The binder, a nanobody, covers a patch of a bacterial VapC family toxin where helices and loops bring together hydrophobic side chains, tyrosines and a few charges. All structures and outcomes here are computed predictions, and real binding may differ.

Target: MIVADTHLIAYLAMPSPYTEEAERLLVRDPEWVAPVLWRSEFRNALALYLRKGLIRFEQALDIQAEMESLFQGKEYEVASLDVLSLIN

Starting nanobody: QVKLQESGGGLVQPGESLTLSCAVSVRSFSDYALGWYRQAPGKQREMVASILGNGSTNYLDSVKGRFTVSRDNTKNTVKLQMNSLKPEDTAIYYCNALRLVPGGEEDYWGQGTQVTVSS

Folding the sequences together gives this model.
């Protein structure tokens, strides 16, 4: 079992340089766990985009809302914290 | 290996227009955030316009309404239409392509194209 690389999840959410490569990794390792940590990695990516002037603050809020909606229920269905507890 | 090639710069009079184009040799062009940056002599490089993979755009306040950025994902190009050019728009214009990678980012720059608006 693999703890998901939350960078991949963030990159899928951005209109995004990594869609094809992330899909290849998903095919290679189909047992993804998406821990709550994806949120912090995603905020780091938004901060980089804001700092480079690539997006405005309003755009960052919209992207964040879309990600929250997209991942709704995915974290709970995988029960990622329970899986991490079992790995110990 | 990755190349960004800008074109379309030149010398123009105030009020005239130019179109900059940047050809980007990458495999998954739609994955990149694309931007135009400029640097005038003695000044820091500044973002002028950006366009994300989903088509969302952002502009420097001083060019908003005059400049338009666009991308063509079938030709792997990003363009900057510059209308109503002013002497303060004089700068070297750089194309940038950015995507996030595990542990960091890919951040590619072109060599730049000179835009000179006579004063």
């Amino acid at each position: 079992m693999i703890v998901a690389d939350t960078h991949l999840i963030a990159y899928l959410a951005m209109p995004s340089p990594y869609t094809e490569e992330a899909e290849r990794l998903l095919v290679r390792d189909p047992e993804w766990v998406a821990p709550v940590l994806w949120r912090s990695e995603f905020r780091n990516a938004l901060a980089l985009y804001l700092r480079k002037g690539l997006i405005r603050f309003e755009q960052a809020l919209d992207i964040q809302a879309e990600m929250e909606s997209l991942f709704q229920g995915k974290e709970y269905e995988v029960a990622s914290l329970d899986v991490l507890s079992l790995i110990n | 290996q990755v190349k960004l090639q800008e074109s379309g710069g030149g010398l123009v009079q105030p009020g005239e227009s130019l179109t900059l184009s940047c050809a980007v040799s990458v495999r998954s062009f739609s994955d990149y955030a694309l931007g135009w940056y400029r640097q005038a002599p003695g000044k820091q490089r500044e973002m002028v316009a950006s366009i994300l993979g989903n088509g969302s755009t952002n502009y420097l306040d001083s060019v908003k309404g005059r400049f338009t950025v666009s991308r063509d994902n079938t030709k792997n190009t990003v363009k900057l239409q510059m209308n109503s050019l002013k002497p303060e728009d004089t700068a070297i214009y750089y194309c940038n392509a950015l995507r996030l990678v595990p542990g960091g980012e890919e951040d590619y720059w072109g060599q730049g194209t000179q835009v000179t608006v006579s004063s």

Numbering runs sequentially along each chain, without an antibody scheme. Every change is to the binder.

## CDR2 and a CDR3 aspartate

What does G53E+S56P+D107L do? It ranks lower than the start and is dropped. G53 and S56 only graze target P15 and Q59, while D107 forms a salt bridge with target K52. Leucine cannot pair with that charge, but the variant has no reliable pose, so the cause is uncertain.

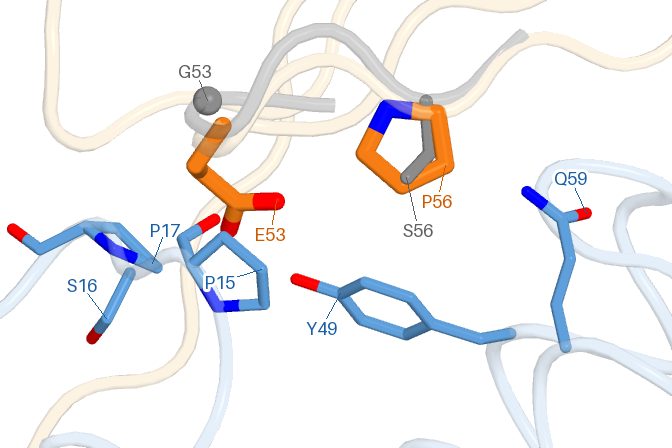
G53E and S56P overlaid on the earlier pose near target P15 and Q59, with old side chains gray, new ones orange and target residues blue. In every panel, a dashed line is a polar contact in that particular model; some don't hold up in repeat predictions, and the text doesn't count them.

## Along CDR3

Does R99L+G103A make a difference? It is predicted to be neutral, so the start stays. Neither arginine nor leucine at 99 holds a steady contact, and alanine at 103 gives up only glycine's faint touch on target H7.

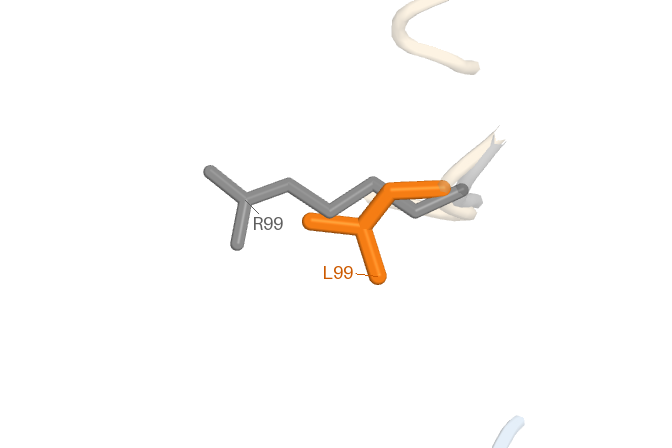
R99L, with no target residue near enough to draw.

## A tyrosine at 100

How does L100Y+P102V fare? It ranks about level and is not kept. L100 rests against target A45 and Y49. Tyrosine instead meets A10, N44, A45 and L48 and hydrogen-bonds to E41, which the binder's V102 also reaches. These new contacts bring no clear predicted gain.

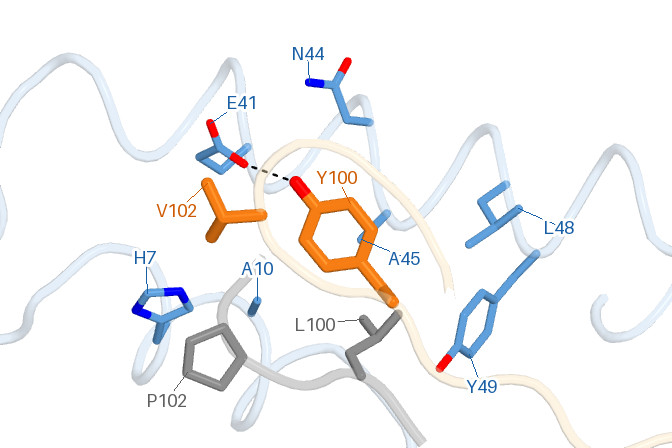
L100Y and P102V among target A10, E41, A45 and Y49.

## Serine 50 and proline 102

What about S50A+P102N? The pair ranks higher and becomes the best design so far. In CDR2, alanine leans on target L54 as serine did, and shedding a hydroxyl may suit that greasy neighbor. N102 only brushes target T6 and H7. Neither change is tested alone.

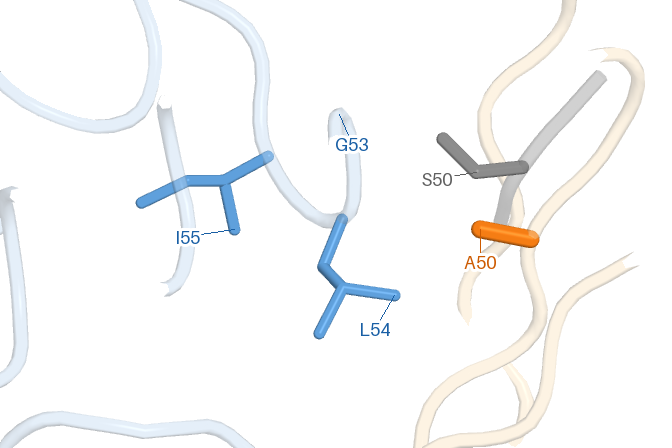
S50A beside target G53, L54 and I55.

## A pair of tyrosines

How does the complex take N54Y+D107Y? Computed binding falls sharply, and both are discarded. N54 in CDR2 lies against target P15 and S16, and no dependable pose emerges with the tyrosines. This second setback involving D107 hints that its salt bridge matters, though crowding at 54 could contribute.

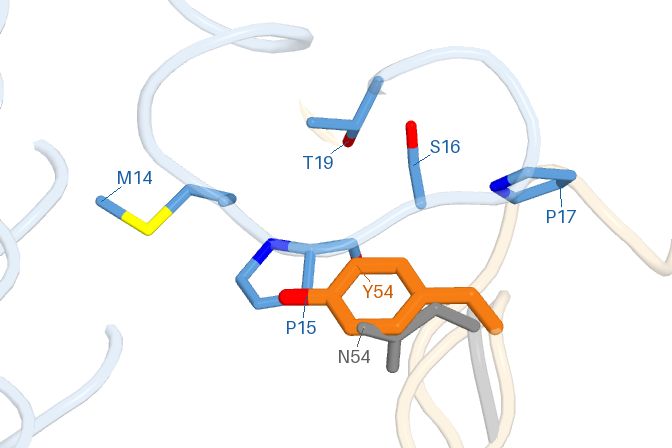
N54Y overlaid on the earlier pose near target P15, S16 and P17.

## Leucine or isoleucine

What does L52I do alone? It ranks lower, so leucine stays. This CDR2 residue touches target P15 and L54. Isoleucine branches closer to the backbone, but with the variant's pose uncertain, contacts cannot explain the drop.

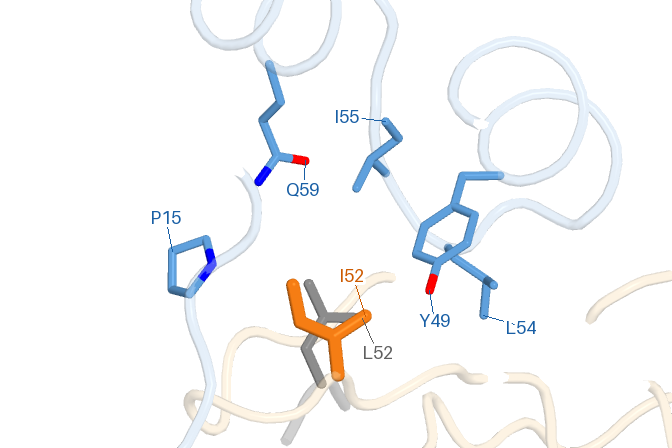
L52I near target P15, Y49 and L54.

## A glycine in CDR2

Does N54G+T57V+N102D move the ranking? Hardly, and it is set aside. G54 trades asparagine's contacts with target P15 and S16 for a backbone hydrogen bond to P15. Position 57 stays off the target, and 102 still skims T6 and H7.

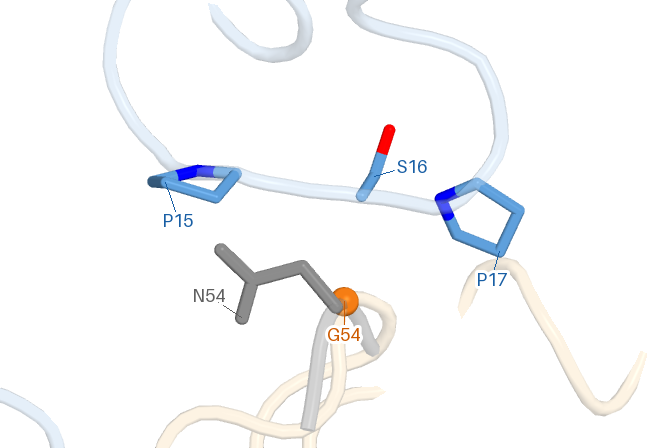
N54G beside target P15, S16 and P17.

## A ring at 98

What comes of T57I+L98Y? Computed binding is about unchanged, so neither is kept. L98 in CDR3 sits against target L48, Y49 and K52. Tyrosine reaches L54 but leaves L48, perhaps an even trade. I57, like threonine, makes no lasting contact.

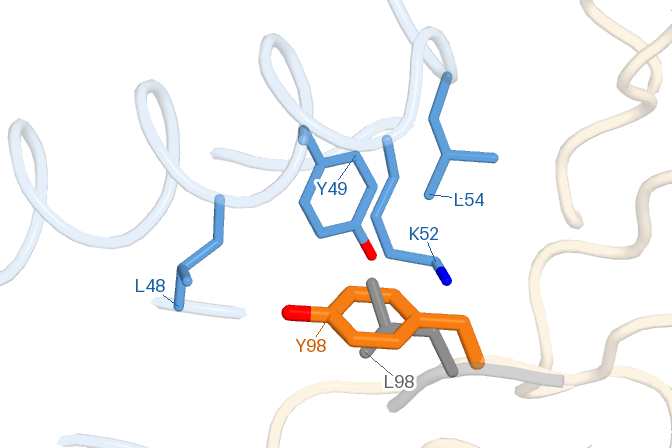
L98Y among target L48, Y49, K52 and L54.

## Tryptophan in company

How does L52I+L98W+N102P compare? It is predicted to stabilize the complex, and all three carry forward. Tryptophan's broad ring reaches target L54 while retaining L48, Y49 and K52. I52 adds target S16, and the restored P102 settles against H7. Since L52I alone ranked lower, its effect apparently depends on its companions or is outweighed by them.

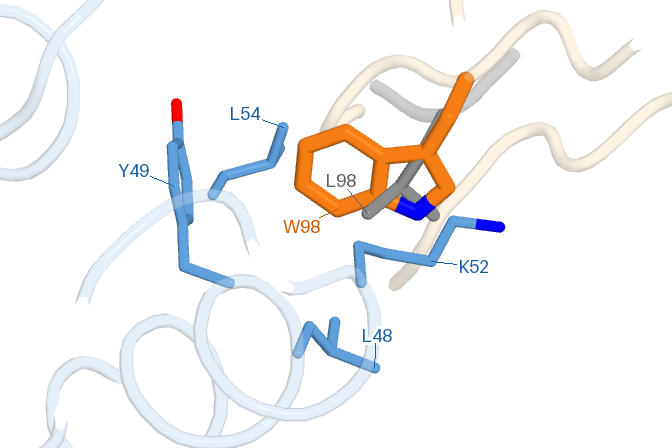
L98W among target L48, Y49, K52 and L54.

## Methionine at 100

Does L100M matter? It is predicted to be neutral, and leucine remains. The longer, flexible methionine keeps target A45 and extends to H7 and A10. As with tyrosine here, extra reach earns no clear advantage.

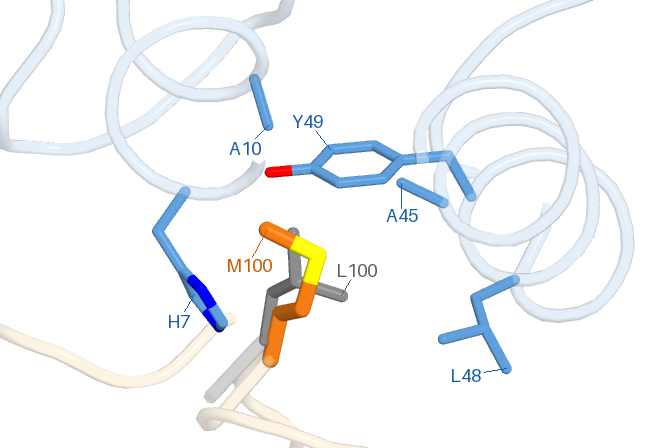
L100M near target H7, A10 and A45.

## Alanine 33

What happens with A33I? Computed binding goes up, making this the best design so far. In CDR1, alanine reaches only target L54, whereas isoleucine also meets Y49. Filling that hydrophobic space probably explains the gain, which comes despite a lost hydrogen bond from binder N58 and a lost salt bridge from binder E105.

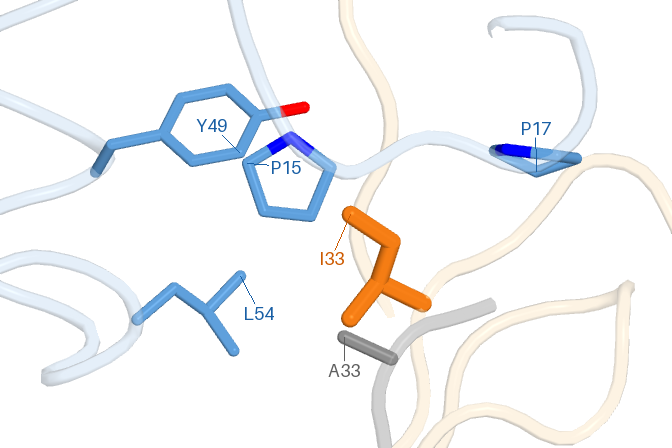
A33I near target P17, Y49 and L54.

## Two polar side chains

What is the effect of D31F+N96T? It is predicted to be strongly deleterious and is rejected. In CDR1, F31 still touches target Y18 but cannot make aspartate's hydrogen bond. In CDR3, the shorter T96 loses asparagine's hydrogen bond to target K52. Either loss, or phenylalanine's bulk, could be responsible.

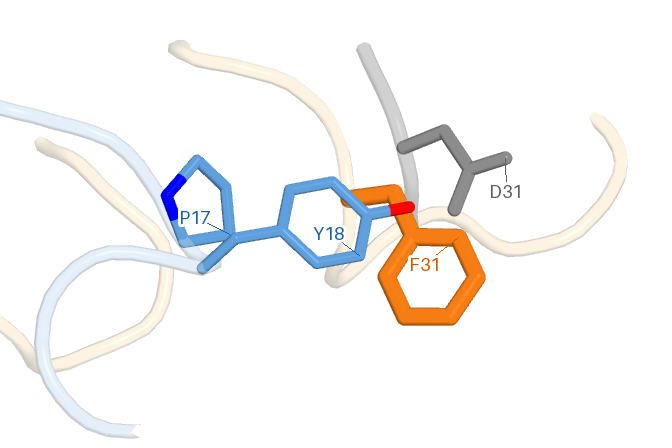
D31F beside target P17 and Y18.

## Smaller at 31 and 52

Where does D31A+I52V land? It ranks higher, and both changes are kept. A31 only grazes target P17 and Y18, and V52 holds S16 and P17 but loses P15. Binder E105 regains a salt bridge with target R51, yet the contacts do not clearly explain the gain. Aspartate's hydrogen bond to Y18 does appear dispensable.

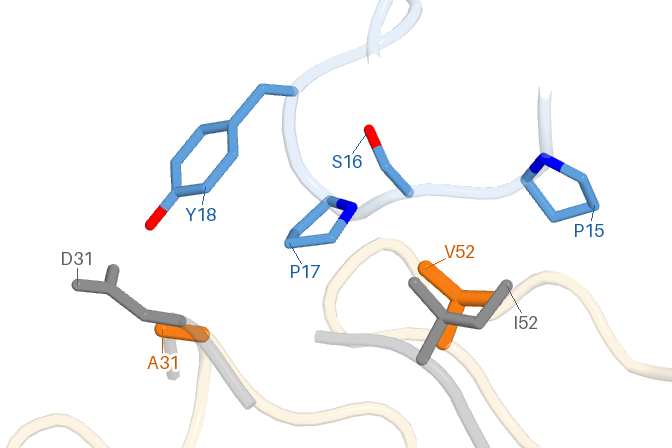
I52V and D31A along target P15, S16, P17 and Y18.

## Across CDR1 and CDR2

What does F29L+V52I+N58Y bring? It is predicted to be beneficial and becomes the best design so far. In CDR2, Y58 replaces a hydrogen bond to the backbone of target L54 with ring contacts to P15 and L54, while I52 recovers P15. Position 29 stays off the target. Binder I33 also gains P17 and Y49, so a snugger hydrophobic cluster is a plausible explanation.

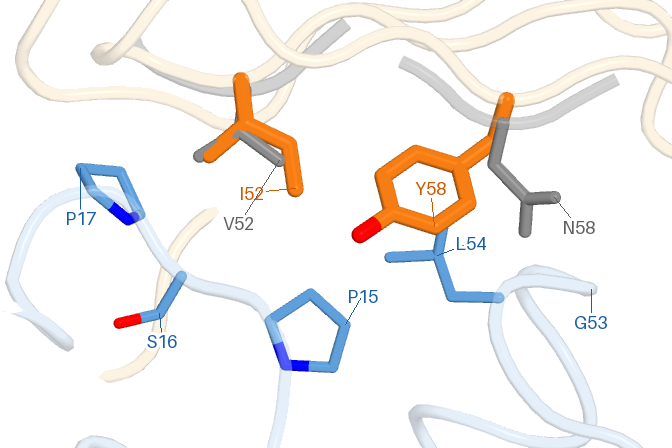
V52I and N58Y near target P15, S16, P17 and L54.

## Position 52 and CDR3

How about I52V+R99E+V101I? Computed binding goes down, and none is adopted. V52 lets go of target P15, while I101 remains peripheral near Y11. R99 by now hydrogen-bonds to target Y18, which glutamate scarcely reaches, and the A31 backbone loses its bond to Y18 too. Loosening around that tyrosine may be the cost.

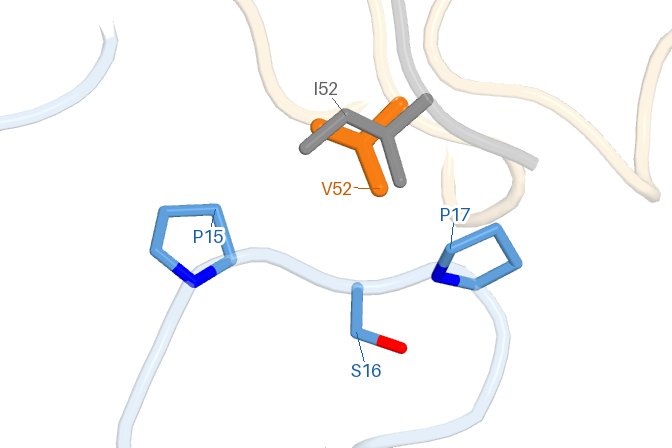
I52V beside target P15, S16 and P17.

## Branching and charge

What follows from I33L+R99E? It is predicted to destabilize the complex greatly and is dropped. Isoleucine nestles against target P17, Y49 and L54, which leucine only skims. E99 loses target Y18, and the binder's backbone bonds to Y18 and Y11 disappear. R99E appears in both declines, but never alone; the deeper fall here may reflect leucine's poorer fit.

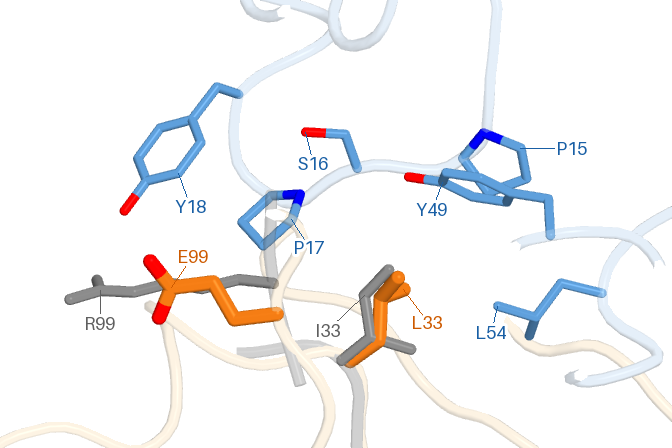
I33L and R99E near target P17, Y18, Y49 and L54.

## What the target wants

The best design overall carries F29L+D31A+A33I+S50A+L52I+N58Y+L98W. It ranks far higher than the start, with a confidently predicted interface.

Final nanobody: QVKLQESGGGLVQPGESLTLSCAVSVRSLSAYILGWYRQAPGKQREMVAAIIGNGSTYYLDSVKGRFTVSRDNTKNTVKLQMNSLKPEDTAIYYCNAWRLVPGGEEDYWGQGTQVTVSS

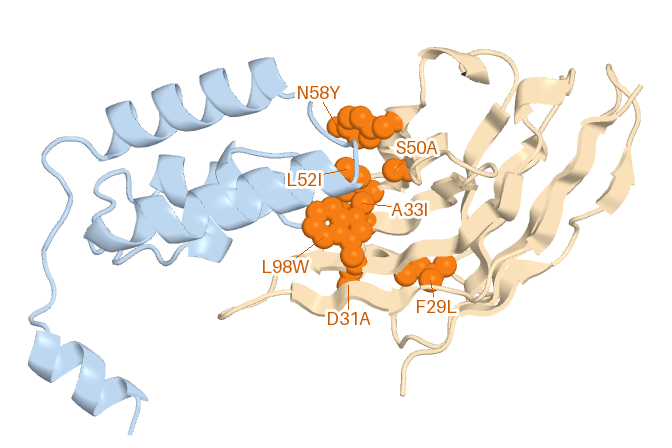
The final complex, target pale blue and binder pale orange, with side chains that differ from the start as orange spheres.

The predictions favor well-fitted hydrophobic side chains over target P15, P17, L48, Y49 and L54: isoleucine at binder position 33, tryptophan at 98 and tyrosine at 58, with isoleucine at 52 depending on context. Only A33I shows its benefit in isolation.

They also favor keeping polar partners. Target K52 takes a salt bridge from binder D107 and hydrogen bonds from N96 and, through its backbone, framework Y37. Target Y18 bonds to binder R99 and the backbone of a small residue at 31.

Extra reach at binder position 100 and changes at 57 show no clear benefit. Designs that remove D107 or N96, or introduce E99, F31, L33 or Y54, all rank lower. Each of those changes comes with others, but the predictions favor avoiding them.